The target is a CinA C-terminal domain-containing protein from unclassified Candidatus Omnitrophota.

Target sequence: MLKEKKALEILSKRGLTLAIAESCTGGELANRITNIPGSSQVFLLGIIAYSNQAKNRLLKIPKSVIQAKGAVSYETVKLLAVNIAKLSGAAIGMAITGIAGPTGGSKAKPIGTVLIALASDKKAIAQIFHFSGNRLQIKRMASEKALDMLLKFIG

Starting nanobody, numbered sequentially along its chain: DVQLVESGGGLVQAGGSLRLSCAASGFIFDLALMYWGRQAPGKGREWVSGINRNGSRTAYASSVKGRFTISRDNAKNTLYLQMNNLKPEDTALYYCVKPKRNYVGIIPPSEGEAYWGQGTQVTVSS

All structures and binding outcomes here are predictions, with no experimental measurements behind them.

Round 1. The binder's I28 (CDR1) and K100 (CDR3) graze target L87 and G89, respectively. True or false: with I28Q/K100Q, the nanobody binds less well than the starting design.

Prediction: True, far less well. No reliable binding arrangement emerges, and such light original contacts do not explain so large a loss.

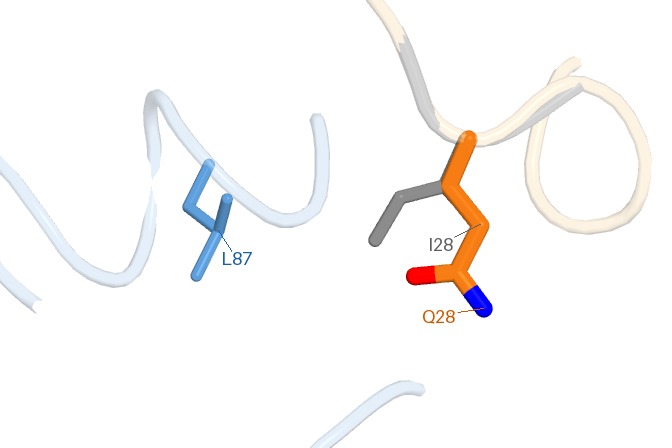
I28Q overlaid on the earlier pose near target L87, with the old side chain gray, the new orange and the target blue. Here and below, any dashes link polar atoms that lie close in one sampled model; the text follows the consensus of the predictions, so the two can differ.

Round 2. In CDR3, R101 hydrogen-bonds to the backbone of target A90 and A91 and rests against D121. Binder N102 hydrogen-bonds to target T17, S88 and G89. Would you expect R101F/N102Y to loosen the starting design's hold?

Prediction: Yes, it loosens, and the binder's placement becomes uncertain. Two aromatic rings may fit poorly so close to the target's backbone.

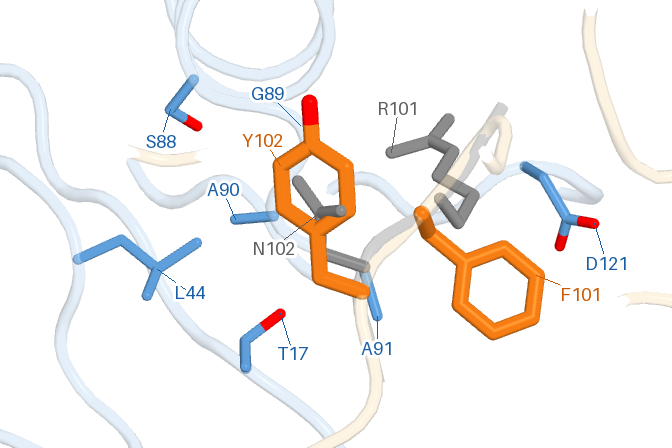
R101F/N102Y with target T17, S88, G89, A90, A91 and D121.

Round 3. CDR3's V104 lies against target G15, their backbones hydrogen-bonded, while binder I107 has no lasting contact. What does V104G/I107M do to the strength of the complex?

Prediction: It weakens it, leaving no dependable pose. Glycine may sacrifice packing and slacken the loop, though either swap could contribute.

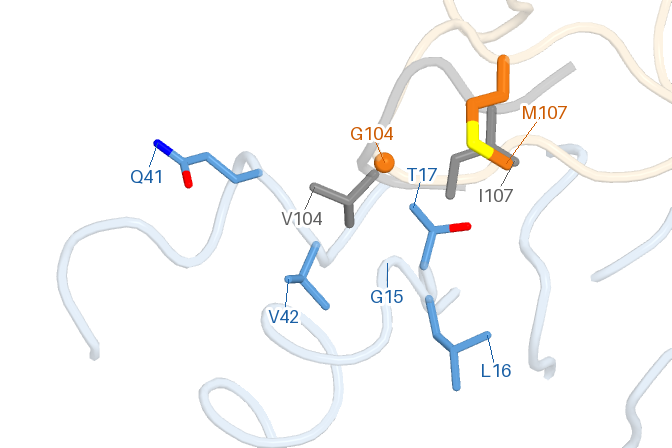
V104G/I107M with target G15, L16, T17, Q41 and V42.

Round 4. CDR1's L31 touches target S88, and CDR3's Y103 covers target G15, L16 and A91. Is L31F/Y103V likely to harm binding?

Prediction: Yes, likely very harmful. The new contacts cannot be trusted, but valine probably cannot span the patch that the tyrosine ring covers, and phenylalanine may crowd its surroundings.

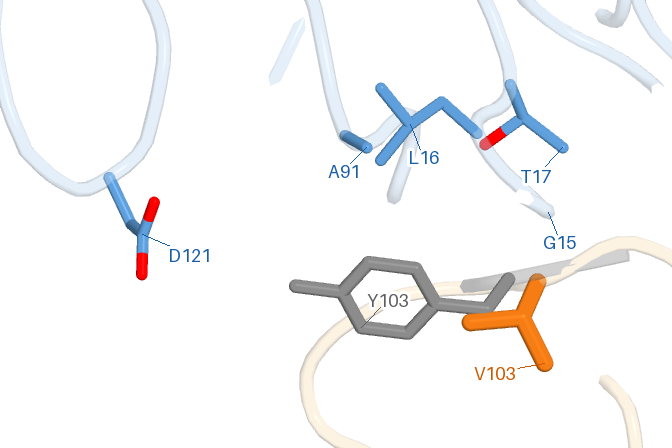
Y103V with target G15, L16 and A91.

Round 5. Binder N102 and V104 pair their backbones with target G89 and G15, respectively. True or false: with N102R/V104P, the nanobody no longer binds as well as the starting design.

Prediction: True, it binds much less well and finds no convincing position. Proline lacks an amide hydrogen and restricts the loop, which could disrupt that pairing, while arginine may be too long.

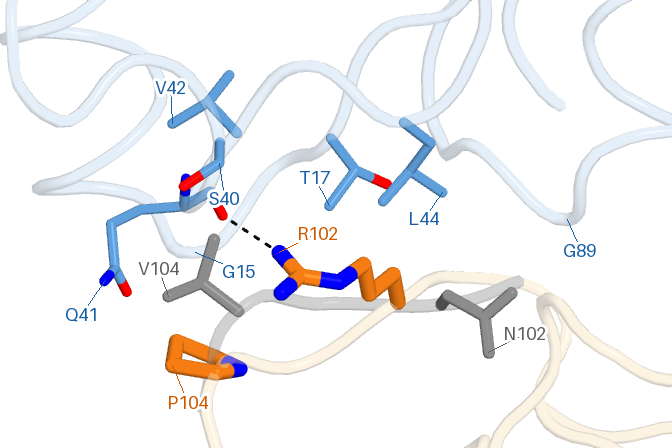
N102R/V104P with target G15, T17 and G89.

Round 6. Binder R101 hydrogen-bonds to target A90 and A91, and binder V104 sits against target G15. Would you expect R101V/V104I to loosen the hold?

Prediction: No, it tightens greatly, making this the best design so far. V101 gives up the hydrogen bonds but still touches target A91. I104 keeps its backbone bond and reaches target S12 and L16 as well as G15. Better nonpolar packing plausibly outweighs the losses, which include some contacts at binder N102 and Y103.

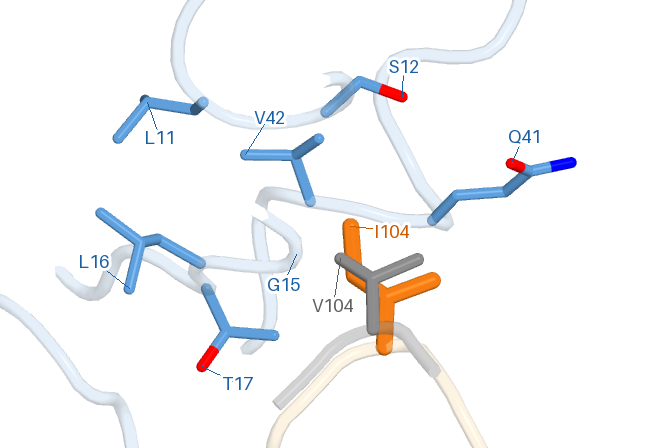
V104I with target S12, G15, L16, Q41 and V42.

Round 7. Binder V101 now meets target A91, while binder N102 bonds to target T17, S88 and G89. What does V101L/N102Y do to the strength of the complex?

Prediction: It weakens it severely, with no clear pose. Both losing pairs containing N102Y suggest limited room near target G89, though neither isolates that swap.

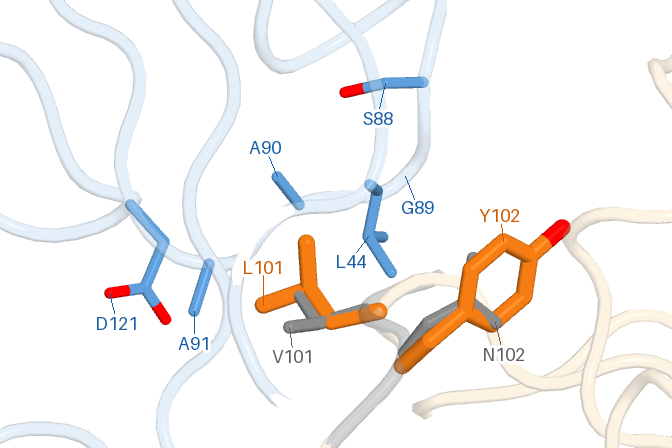
V101L/N102Y with target S88, G89, A90 and A91.

Round 8. Binder I28 rests on target L87, and binder K100 brushes target G89. Is I28L/K100H likely to harm binding?

Prediction: No, likely neutral. L28 and H100 reproduce those contacts, and leucine presumably offers a similar nonpolar surface to isoleucine. The pair is not carried forward.

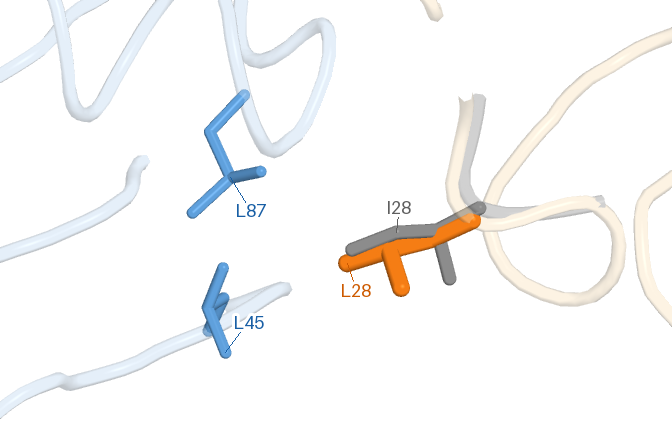
I28L with target L45 and L87.

Round 9. In CDR3, K100 only skims target G89, and G105 has no consistent partner. True or false: with K100H/G105R, binding falls below that of the best design so far.

Prediction: False, it binds better, and both swaps are kept. H100 remains a glancing contact, while R105 hydrogen-bonds to the backbone of target S12. Arginine suits the exposed carbonyls near a helix end, which may explain the gain.

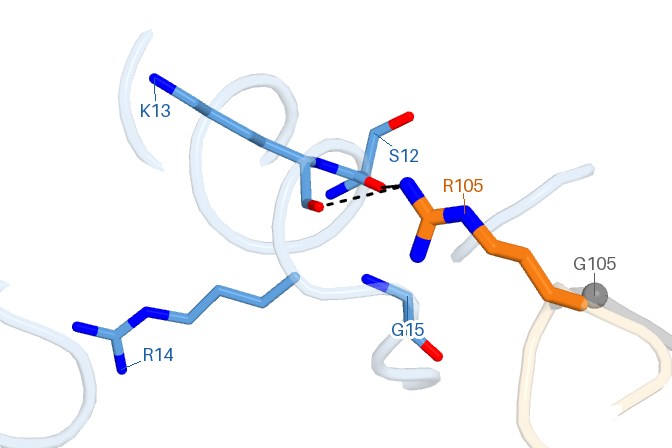
G105R with target S12, K13, R14 and G15.

Round 10. Binder V101 touches target A91, and binder I104 nestles among target S12, G15, L16 and Q41. Would you expect V101R/I104G to loosen the hold?

Prediction: Yes, it loosens sharply, and the binding geometry becomes doubtful. Stripping away isoleucine's packing is a likely cause, although the returning arginine may share the blame.

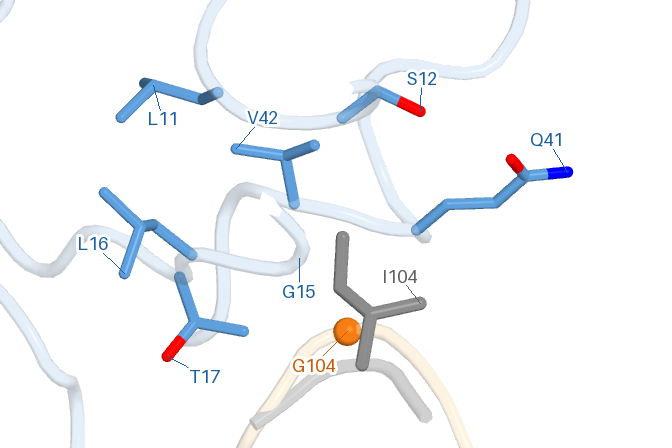
I104G with target S12, G15, L16 and Q41.

Round 11. Binder I28 contacts target L87, and binder R105 bonds to target S12. What does I28Y/R105N do to the strength of the complex?

Prediction: It weakens it, even though binder I104 picks up target V42. Y28 still meets target L87, but N105 merely grazes target G15. Asparagine is probably too short to replace arginine's hydrogen bond.

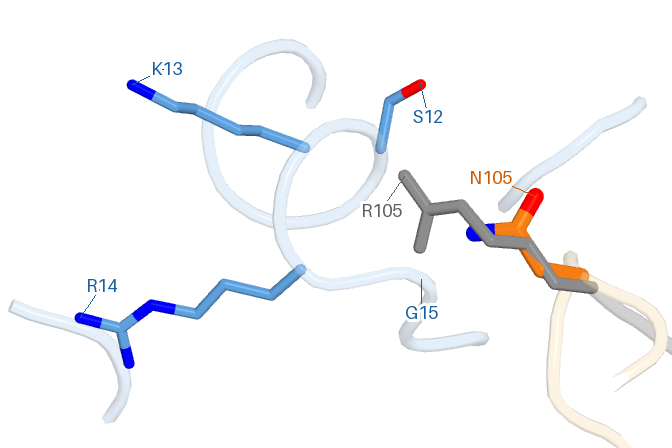
R105N with target S12, K13, R14 and G15.

Round 12. Binder N102 lies along target G89, and binder I104 fills the space beside target G15 and L16. Is N102G/I104R likely to harm binding?

Prediction: Yes, likely very harmful, with no credible docking. Glycine may make the paired backbone too flexible, and arginine may force a charge into a partly nonpolar site.

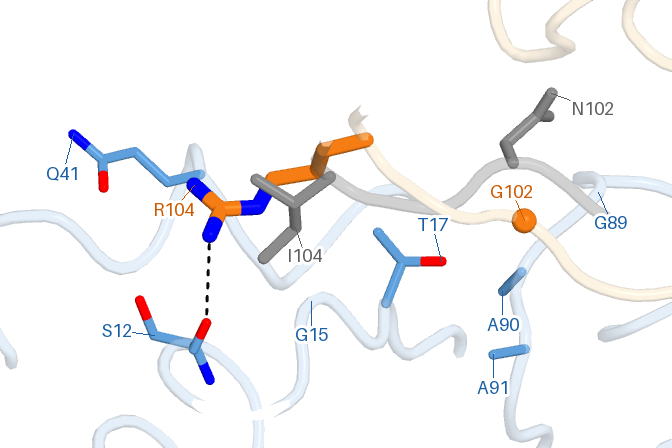
N102G/I104R with target S12, G15, T17, Q41 and G89.

Round 13. Binder L31 leans on target L44 and S88, and binder I104 on target S12, G15, L16 and Q41. True or false: with L31W/I104L, the nanobody no longer binds as well as the best design so far.

Prediction: True, it binds far less well. W31 keeps the same partners, and L104 retains its backbone bond but trades target S12 and Q41 for T17. In CDR2, R53 loses its hydrogen bond to target S40 and its contact with L44. Tryptophan's bulk, leucine's different branching or both may shift the fit.

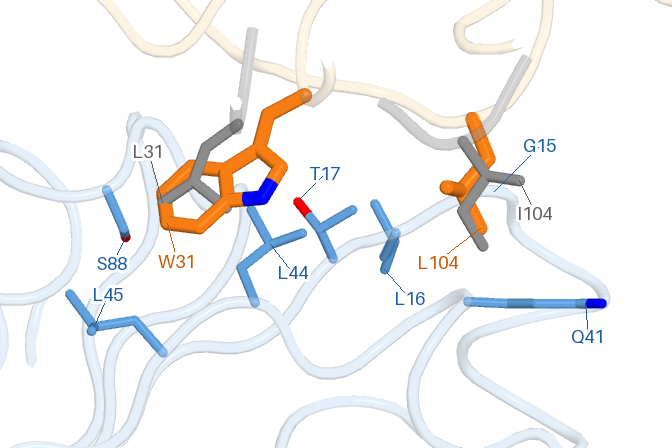
L31W/I104L with target G15, L16, T17, L44 and S88.

Round 14. CDR1's D30 makes no stable contact, and binder V101 sits on target A91. Would you expect D30E/V101R to loosen the hold?

Prediction: Yes, it loosens. E30 remains unengaged, while R101 bonds to the backbone of target A90 and touches A91 and D121. Those added contacts may not repay the cost of immobilizing arginine and removing its surrounding water.

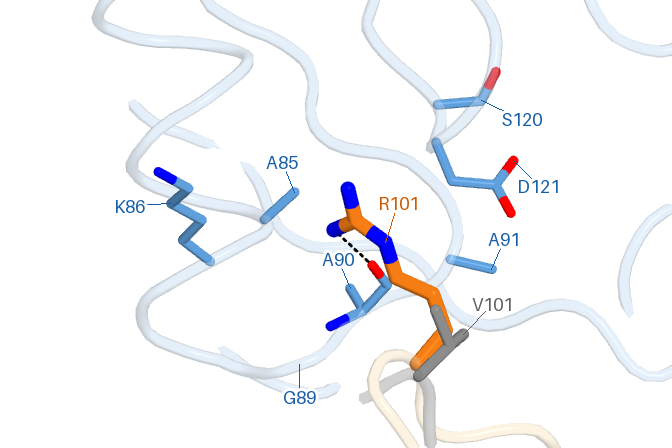
V101R with target A90, A91 and D121.

Round 15. CDR2's R57 has no regular partner, while binder N102 presses against target G89 and hydrogen-bonds to it, T17 and S88. What does R57K/N102S do to the strength of the complex?

Prediction: It strengthens it, and both swaps are kept. K57 is also unengaged. S102 preserves its backbone bonds to target T17 and G89 but loses the S88 bond and G89 packing. The contacts do not explain the gain, though a smaller polar residue may fit with less strain.

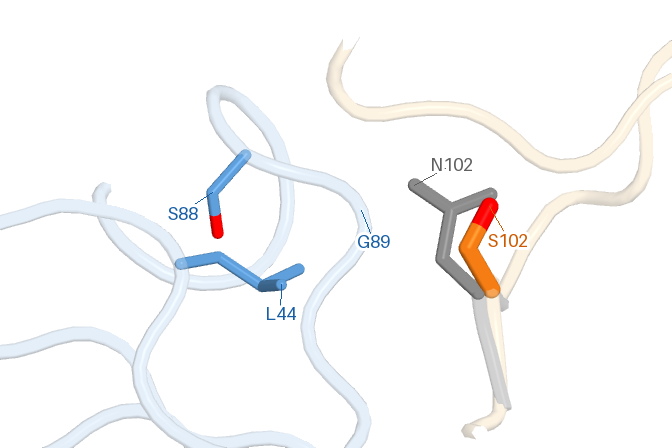
N102S with target L44, S88 and G89.

Round 16. Binder Y103 spans target L16 and A91, and binder I104 contacts target G15, L16, Q41 and V42. Is Y103D/I104Y likely to harm binding?

Prediction: Yes, likely very harmful, and the pose is unresolved. Aspartate probably suits these nonpolar neighbors poorly, and tyrosine may overfill isoleucine's space.

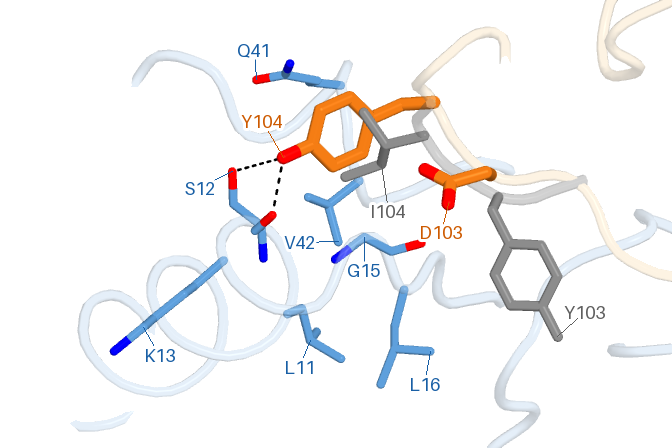
Y103D/I104Y with target G15, L16, Q41 and V42.

The best design overall carries R57K/K100H/R101V/N102S/V104I/G105R. It has a confidently modelled interface and is predicted to bind far better than the start.

Final sequence: DVQLVESGGGLVQAGGSLRLSCAASGFIFDLALMYWGRQAPGKGREWVSGINRNGSKTAYASSVKGRFTISRDNAKNTLYLQMNNLKPEDTALYYCVKPHVSYIRIIPPSEGEAYWGQGTQVTVSS

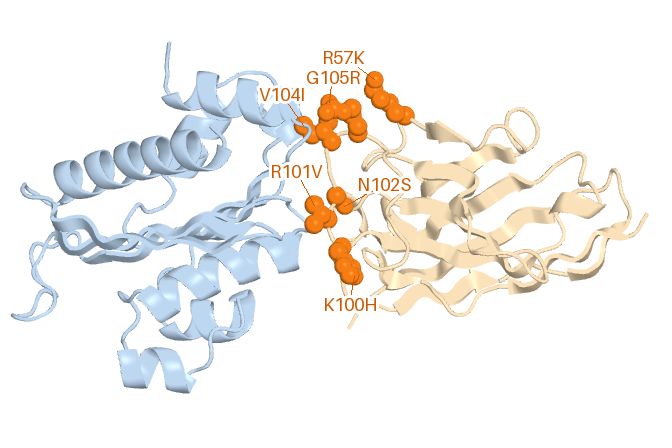
The final complex, with the target pale blue, the binder pale orange and side chains changed from the start as orange spheres.

The predictions favor a binder whose CDR3 backbone hydrogen-bonds to target G15, T17 and G89. Along that loop they prefer compact valine at 101 against target A91, small polar serine at 102, and tyrosine at 103 across target L16 and A91. They also favor isoleucine at 104 among target L16, Q41 and V42, and a long hydrogen-bond donor at 105, where arginine reaches the backbone of target K13 in the final model. Support comes from aliphatic residues at binder 28 and 31, against target L87, L44 and S88, and from binder R53, bonded to the backbone of target S40 and Q41.

The predictions disfavor larger residues at 101, bulk or glycine at 102, losing the ring at 103, and aromatics at 31. At 104, designs with glycine, proline, arginine, tyrosine or even leucine all fare worse. Because every swap comes paired with another, each preference for a single position remains an inference.